The target was a DinB family protein from a Dehalococcoidia bacterium. The site was a mostly helical surface, rich in alanine and larger hydrophobic residues, together with the arginine-rich C-terminal tail.

Target sequence: MLNPEIEVLLGRAATARFQLWSLVAVLEDGHFDQRAEGDTWSVREHLAHVAAVDRVTVEIVEALAGPRLDLSPFLALREPRRLDALADPGGVQAAAPHAREVVVERLRSLSPELLSIEVVLPARDAWSAPVSMQLRSYLAEWASHDTHHEAAIREAVRTSISPAALALAARSRR

The starting binder was an antibody Fv: VH: EVQLVQSGAEVKKPGSSVKVSCKASGYTVTDYLIHWVRQAPGQSLEWIGYIFSEYDSIDYNQKFKNRATLTVDNPTNTAYMELSSLRSEDTAFYYCVNQDLFIYYWGQGTLVTVSS VL: DIQLTQSPSTLSASVGDRVTITCRASESGPNKGWMPITWFQQKPGKAPKLLMYATSILASGVPSRFSGSGSGTEFTLTISSLQPDDFATYYCQQQRGLKISFGQGTKVEVK

The two are predicted to dock like this:
């Protein structure tokens, strides 16, 4: 049974993923270890994180058991600094599409009433409070998540990639 | 709607040159990357080069670098591929190909036959 | 330059068969970063048609019986149950920067 709200979010995620992969498609080997000034993550680490976010989203959905879920332990799991992922770029290439397939399948099977469950994100710093939202709001942020990492990757390669390659990747469709 | 219409078939003698045209409609030819690809009858696809005129970006497969020239003519919205010093092994269908992200729009192909 | 070698060069199959085509890249050490593979389908007298991009993502309108996978230097295209419309030649393609290259093709023909 199709849930229209979920299908809208999946469409947004697919569009963001298409734009991310359009950029990645024009990168050369030397780009994957570059970082934007001030960014602690390389291109390779951003891509590993993209795959981890999809996997962690599955785990969040699987842990929904009551009216409220604390996301703190799950968000800690999406740090990209696992040596295995960074040492195996081919593994990162395979992991991201697979993780996306799994999360898409799980979200399509999600009971609509679960979208109203409260999820709590940890405070960003010592002076802020945890943020509470419905799962639907969290998934809306998930649906556009790749866009943030595309922007970071684009900034990381801005000075080293040819302007022609960036222009090709920036072409929009539809 | 993107369309690429190429010039008609050509028969050429060894040692001569051929210039294949590719007229674009639905977009401005200088705004997009154009590849040229050839395919000998019954054979595989072979990349010749690309031109992305807006960025003054042109490059070639090393095999063709000394014989192929890619240009665009903005007033006529037409891309060109010229291949010089033709040999019989240059007999092939020549395609212009517009790349837009992962989408490839192919011209209909131009048969160039090189024979004595 | 990166060379792509497909295997087999020719494959005889019947409707309903599972078909697997392999594309191997010539460079050289696993894990050279991302190498997304594009697949094209070509029928006689026609220009190639985009089938799949980014190794595993189906192009619009492509049936779900097509799938792709791979990493490092080895990639596959699979047709889970061959249909009459699938008899064609299949090419893998890679792009590095703005330069592209093609595999030599795999012809899938009626057994």
């Amino acid at each position: 049974m199709l849930n229209p709200e979920i299908e809208v979010l999946l469409g947004r995620a697919a569009t963001a993923r298409f734009q991310l992969w359009s950029l990645v498609a024009v990168l050369e080997d030397g780009h994957f270890d570059q970082r934007a000034e001030g960014d602690t993550w390389s291109v390779r680490e951003h891509l590993a994180h993209v795959a981890a976010v999809d996997r962690v989203t599955v785990e969040i959905v699987e842990a929904l058991a009551g009216p409220r879920l604390d996301l703190s332990p799950f968000l800690a799991l999406r740090e990209p600094r696992r040596l295995d992922a960074l040492a195996d770029p081919g593994g990162v290439q395979a992991a991201a599409p697979h993780a996306r397939e799994v999360v898409v399948e799980r979200l399509r099977s999600l009971s609509p009433e679960l979208l109203s469950i409260e999820v709590v994100l940890p405070a960003r710093d010592a002076w802020s409070a945890p943020v509470s939202m419905q799962l639907r709001s969290y998934l809306a942020e998930w649906a556009s998540h790749d866009t943030h990492h595309e922007a970071a990757i684009r900034e990381a390669v801005r000075t080293s990639i040819s302007p022609a390659a960036l222009a090709l990747a920036a072409r929009s469709r539809r | 709607e993107v369309q690429l219409v190429q010039s008609g078939a050509e028969v050429k003698k060894p040692g001569s040159s051929v210039k294949v045209s590719c007229k674009a409609s639905g977009y401005t030819v200088t705004d997009y990357l154009i590849h040229w690809v050839r395919q000998a009858p019954g054979q595989s696809l072979e990349w010749i080069g690309y031109i992305f005129s807006e960025y003054d970006s042109i490059d070639y497969n090393q095999k063709f670098k000394n014989r192929a020239t890619l240009t665009v003519d903005n007033p006529t919205n037409t891309a060109y591929m010229e291949l010089s010093s033709l040999r019989s092994e240059d007999t092939a269908f020549y395609y212009c190909v517009n790349q837009d992200l992962f989408i490839y729009y192919w011209g209909q192909g131009t048969l160039v036959t090189v024979s004595s | 330059d990166i060379q792509l070698t497909q295997s087999p060069s020719t494959l005889s199959a019947s409707v309903g068969d599972r078909v697997t085509i392999t594309c191997r890249a010539s460079e050289s050490g696993p894990n050279k970063g991302w190498m997304p593979i594009t697949w094209f389908q070509q029928k006689p007298g026609k220009a190639p048609k985009l089938l799949m991009y980014a190794t595993s993502i189906l192009a619009s309108g492509v049936p779900s019986r097509f799938s792709g996978s791979g990493s490092g230097t080895e990639f596959t295209l699979t047709i889970s149950s061959l249909q009459p419309d699938d008899f064609a030649t299949y090419y893998c393609q890679q792009q590095r920067g703005l330069k592209i290259s093609f595999g030599q093709g795999t012809k899938v023909e009626v057994k």

None of these binders was made or assayed, so every structure and binding effect here is a prediction. HC and LC mark the binder's heavy and light chain residues, and residues without a prefix belong to the target. Numbering is sequential along each chain and follows no antibody scheme. Each variant was compared with the current lead, initially the starting design.

LC L98→Y, in CDR-L3, was predicted to bind far worse. The leucine had rested against A164, A165 and L168 on the target's C-terminal helix, whereas the tyrosine variant could not be placed reliably. Alanines let a partner come close to the helix backbone, so there may have been too little room for a long, rigid ring.

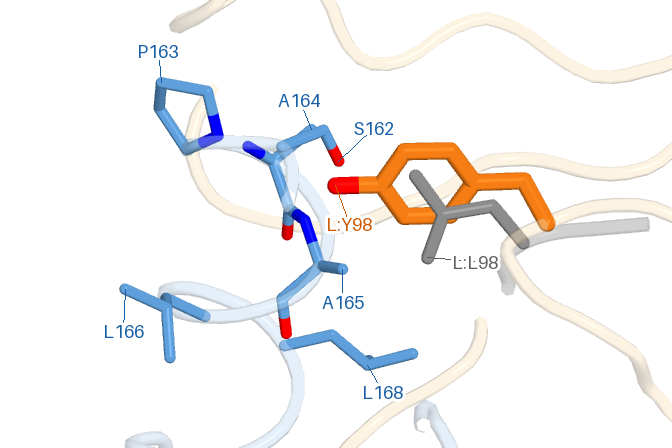
LC L98→Y overlaid on the earlier pose near A164, A165 and L168, with the old side chain gray, the new one orange and target residues blue. Only one of the repeated predictions is pictured each time, with dashes for its possible hydrogen bonds; some don't hold up in repeat predictions, and the text doesn't count them.

With HC I103→K, in CDR-H3, the modelled interface deteriorated sharply. The isoleucine had only grazed R173, and the variant had no dependable binding geometry. A lysine could have been repelled by the arginine-rich tail, or the loop may have needed the isoleucine to hold its shape.

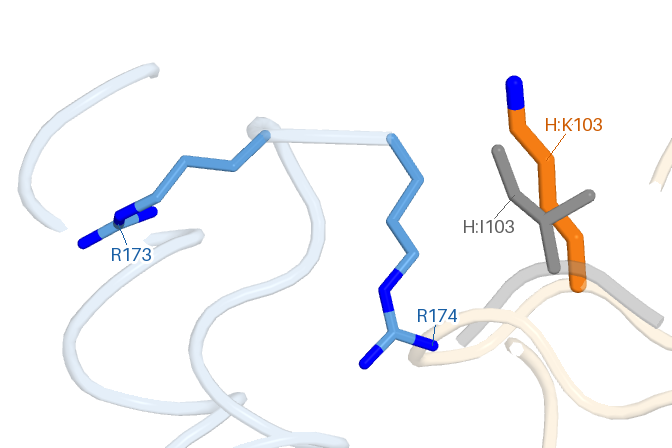
HC I103→K, shown with R173 and R174 of the target.

LC L98→R scored far below the current lead. The leucine's nonpolar contacts with A164, A165 and L168 gave way to an uncertain docking. That patch offered no negative charge to compensate for burying an arginine, and together with the tyrosine result, this suggested a preference for a medium-sized aliphatic side chain.

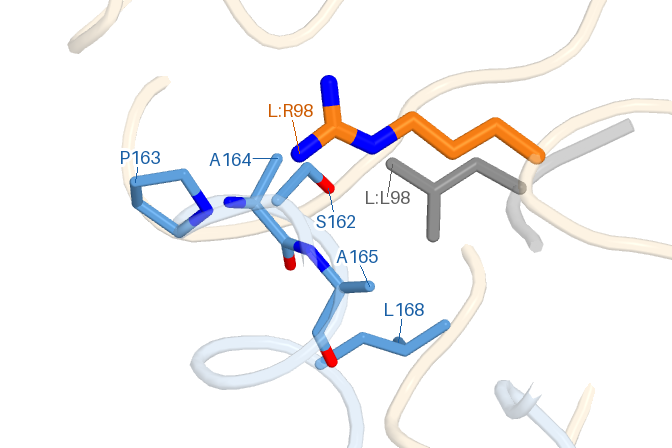
LC L98→R superimposed on the earlier pose, beside A164, A165 and L168.

In CDR-H2, HC Y55→V made the antibody much less likely to bind, by the model. The tyrosine had covered P163, A164 and A167 at the start of the C-terminal helix. No convincing complex emerged with valine, which is hydrophobic but was probably too short to span the same surface.

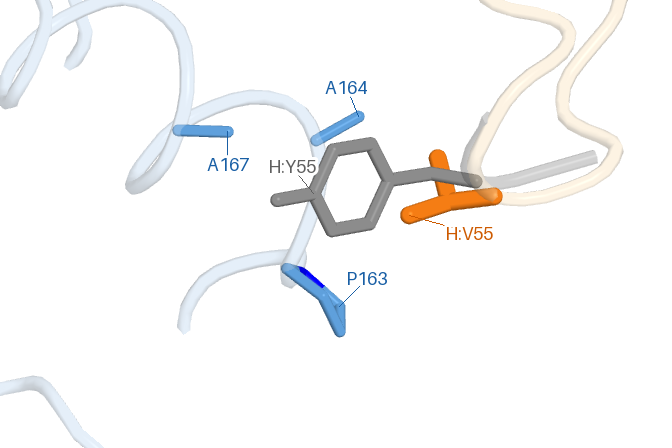
HC Y55→V laid onto the earlier pose, with P163, A164 and A167.

HC Y105→P, at the end of CDR-H3, was predicted to bind worse. The tyrosine had made no consistent contact with the target, and the variant's placement was uncertain, so contacts did not explain the loss. Proline restricts the backbone and removes an amide hydrogen, which might have disturbed the base of the loop.

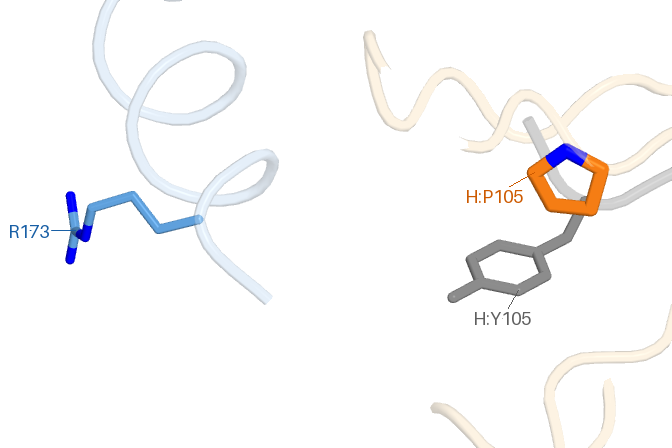
HC Y105→P, with the target's R173.

The CDR-H1 substitution HC Y32→N scored below the current lead. The aromatic ring had lain against R171, and the asparagine variant did not settle into a clear position. Tyrosine offers a broad face to an arginine side chain, and a small amide presumably could not replace it.

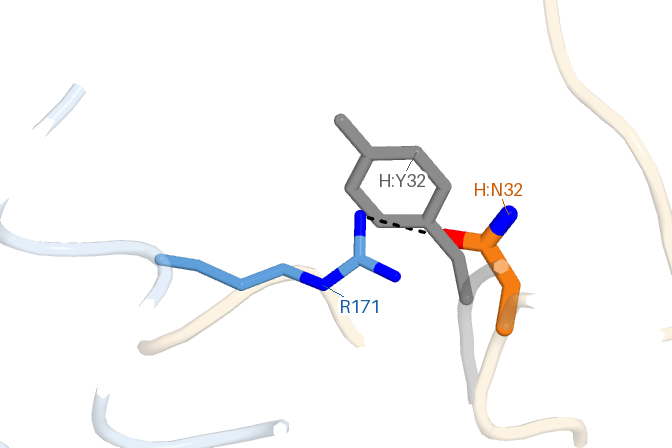
HC Y32→N beside R171 of the target.

The modelled interface deteriorated with LC G97→S, in CDR-L3. The glycine had been in marginal contact with V26, L27 and E28, and the variant gave no trustworthy arrangement to compare. Glycine permits close approach and unusual backbone angles, either of which even a serine might have compromised.

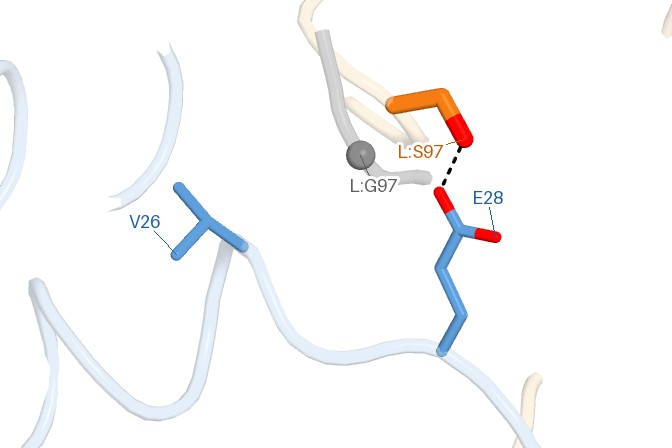
LC G97→S, shown with V26 and E28.

LC G97→Y was predicted to bind much more weakly. Where glycine had skimmed the target from V26 to E28, a large ring now had to fit, and the model found no reliable docking. A heavier loss than with serine was consistent with limited space.

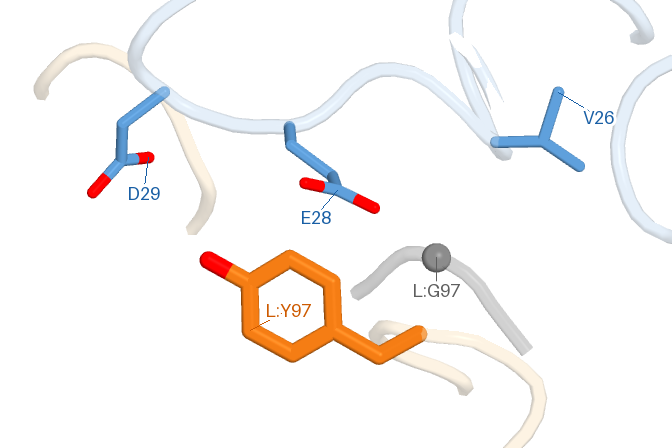
LC G97→Y near the target's V26, E28 and D29.

HC Y55→S scored far below the current lead. It removed the ring that had covered P163, A164 and A167, and left the complex poorly defined. Since a small polar residue and a small hydrophobic one had both fared badly, the breadth of the tyrosine seemed to be what mattered.

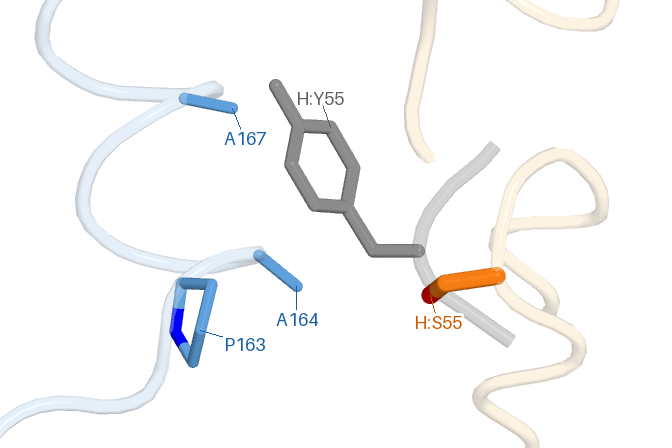
HC Y55→S overlaid on the earlier pose, next to P163, A164 and A167.

By the model, the CDR-L3 variant LC Q95→V was far less likely to bind. The glutamine had only brushed A25 and L168, and the valine variant could not be positioned with confidence. Such light contacts hardly explained the loss, though the glutamine may have supported neighbouring loops through hydrogen bonds that valine cannot make.

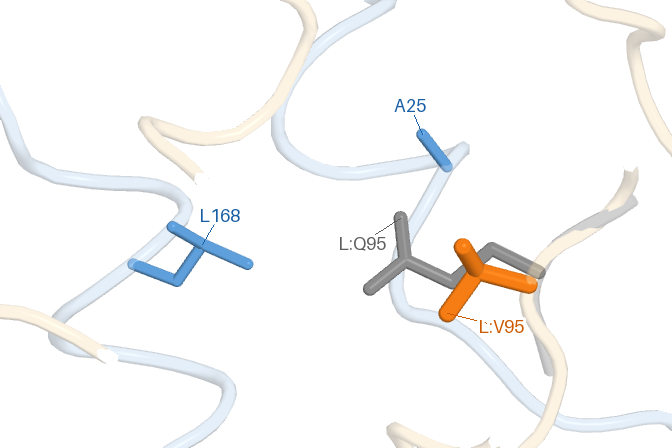
LC Q95→V superimposed on the earlier pose, with A25 and L168.

LC G97→L was predicted to bind far worse. The glycine's faint contacts with V26, L27 and E28 were again replaced by an unresolved complex. Polar, aromatic and aliphatic replacements had all lost ground, the larger ones most, which pointed to crowding or backbone strain.

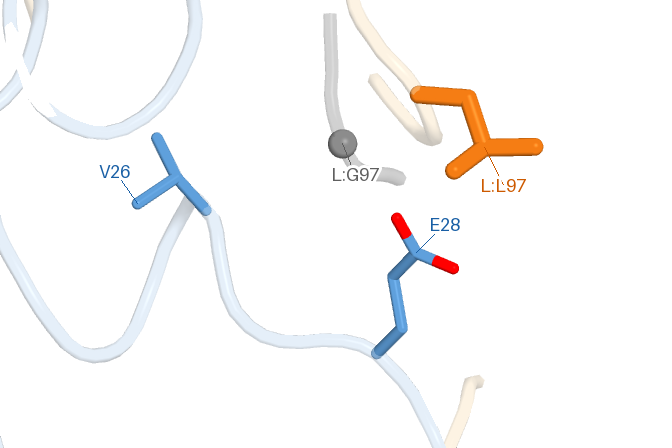
LC G97→L alongside V26 and E28.

HC S57→Y, in CDR-H2, made the modelled interface deteriorate greatly. The serine had just reached A164, and no credible placement was found with tyrosine. A light contact need not mean spare room, and the ring may have crowded the start of the helix or its own loop.

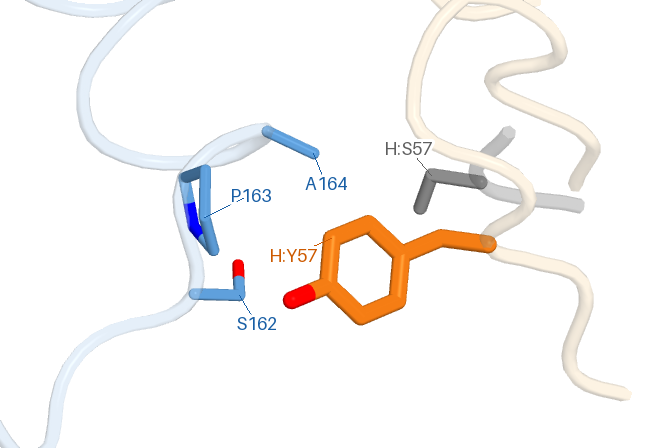
HC S57→Y, shown with S162, P163 and A164.

HC L101→Q, in CDR-H3, was predicted to bind far more tightly. The leucine had sat against F18, S22, A169, R171 and S172. Glutamine kept the packing with F18, S22 and A169 while adding hydrogen bonds to Q19, S22 and the backbone of A169. Its own backbone also formed a hydrogen bond with that of L168, and elsewhere LC N31 gained contact with F32.

The likely explanation was that this spot, where two target helices met, held polar groups that a leucine side chain could not satisfy. Glutamine has methylene groups for packing and an amide that both donates and accepts hydrogen bonds. This variant became the current lead.

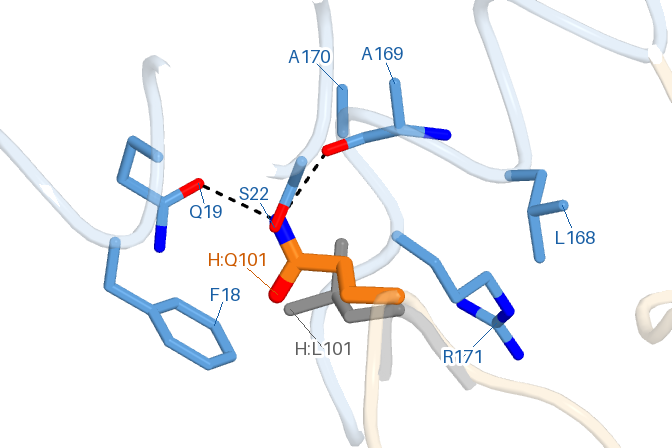
HC L101→Q among F18, Q19, S22, L168 and A169.

On that background, HC Q99→H in CDR-H3 scored about level with the current lead. Glutamine and histidine both leaned on L168, so the ring apparently supplied a similar surface without adding anything useful. The substitution was not carried forward.

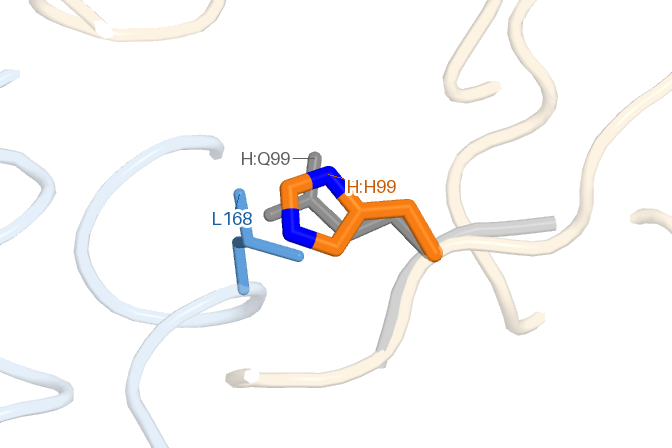
HC Q99→H next to the target's L168.

LC I57→Y, in CDR-L2, left predicted binding essentially unchanged. The isoleucine had scarcely reached W21, whereas tyrosine lay against R17 and W21 and hydrogen bonded to the latter. Elsewhere, R173 gained a hydrogen bond with the HC D31 backbone and a salt bridge with HC E54, and HC Q101 bonded to the backbone of A170. The extra contacts brought no clear benefit, perhaps because exposed polar groups merely traded water for new partners. The current lead kept its isoleucine.

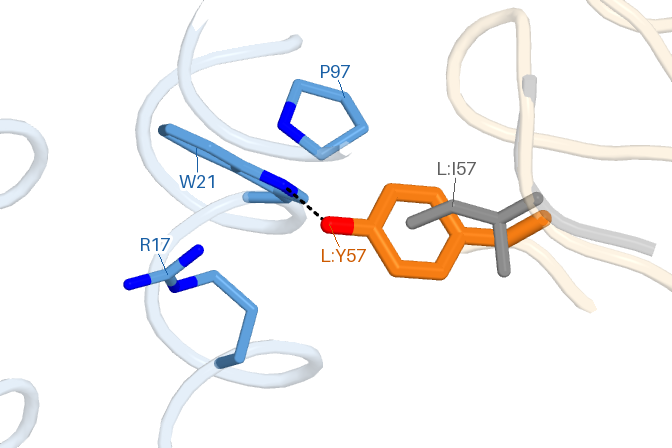
LC I57→Y, shown with R17, W21 and P97.

With LC P36→L, in CDR-L1, the modelled interface improved. In the current lead the proline had made only glancing contact with Q93, while leucine reached W21, V24 and A25, a hydrophobic patch that plausibly suited its branched side chain. LC S71 also gained contact with Q93 and a hydrogen bond to the backbone of G90.

There were apparent costs. LC N31 lost contact with F32, LC W34 lost contact with P89, LC T55 lost its hydrogen bond to Q93, and LC E27 came close to the similarly charged D29. The new packing seemed to outweigh these, and the variant became the current lead, with HC Q101 retained.

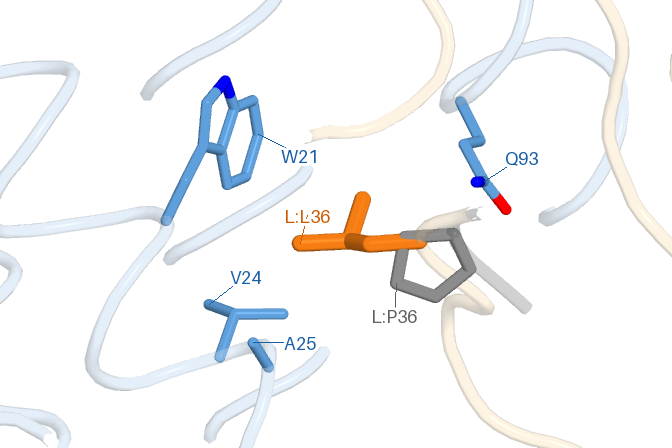
LC P36→L with W21, V24, A25 and Q93.

Next door in CDR-L1, LC M35→K was predicted to bind about as well as the current lead. Both residues hydrogen bonded to Q93 through their backbone, and lysine added a salt bridge to D29. The cost of partly desolvating the charges may have cancelled their attraction. The substitution was not kept.

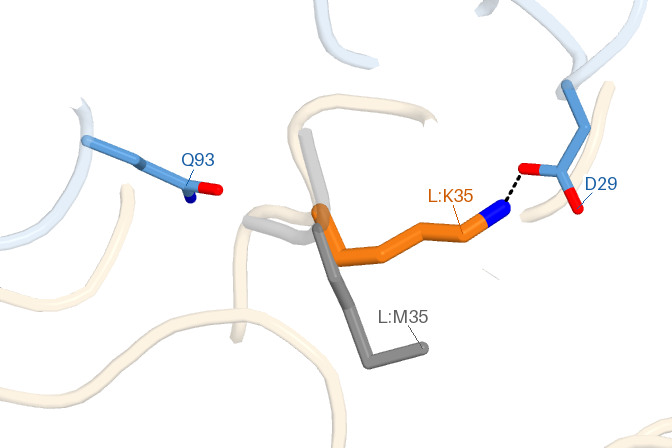
LC M35→K beside D29 and Q93.

The best design overall combined HC L101→Q with LC P36→L and was predicted to bind far better than the starting antibody.

Final sequence: VH: EVQLVQSGAEVKKPGSSVKVSCKASGYTVTDYLIHWVRQAPGQSLEWIGYIFSEYDSIDYNQKFKNRATLTVDNPTNTAYMELSSLRSEDTAFYYCVNQDQFIYYWGQGTLVTVSS VL: DIQLTQSPSTLSASVGDRVTITCRASESGPNKGWMLITWFQQKPGKAPKLLMYATSILASGVPSRFSGSGSGTEFTLTISSLQPDDFATYYCQQQRGLKISFGQGTKVEVK

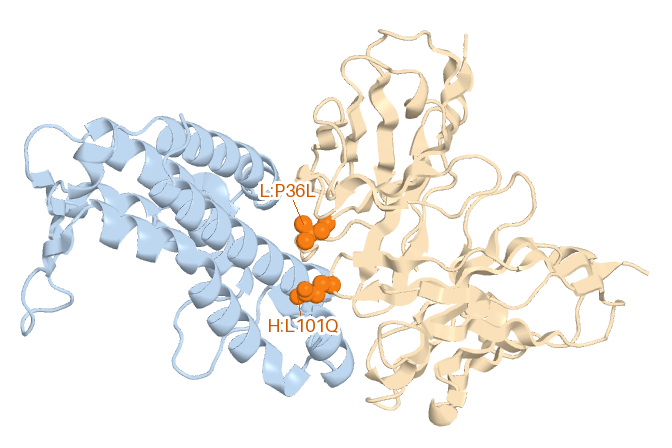
The whole final complex, with the target pale blue, the binder pale orange and the side chains changed by HC L101→Q and LC P36→L as orange spheres.

Taken together, the predictions favored a binder that covered the target's helices with hydrophobic side chains and supplied hydrogen bonds where they met. The largest gain came from HC Q101, which in the final model packed against F18 and S22 while bonding to Q19 and the backbone from L168 to A170. The patch formed by W21, V24 and A25 favored the aliphatic reach of LC L36. The aromatic residues HC F102 and LC W34 also engaged that region, and LC R96 and HC E54 formed salt bridges with D29 and R173 respectively, although none of these four was varied.

Along the C-terminal helix, the predictions favored a broad ring at HC Y55 and a medium aliphatic side chain at LC L98, with HC L33 and HC F52 helping to cover L168. Near the tail, they preferred the ring of HC Y32 to a small amide. They disfavored any tested side chain at LC G97, bulk at HC S57, positive charge at LC L98 or HC I103, valine at LC Q95 and proline at HC Y105, so even residues with little target contact were worth preserving. Extra polar contacts from LC positions 35 and 57 were tolerated but offered no predicted advantage.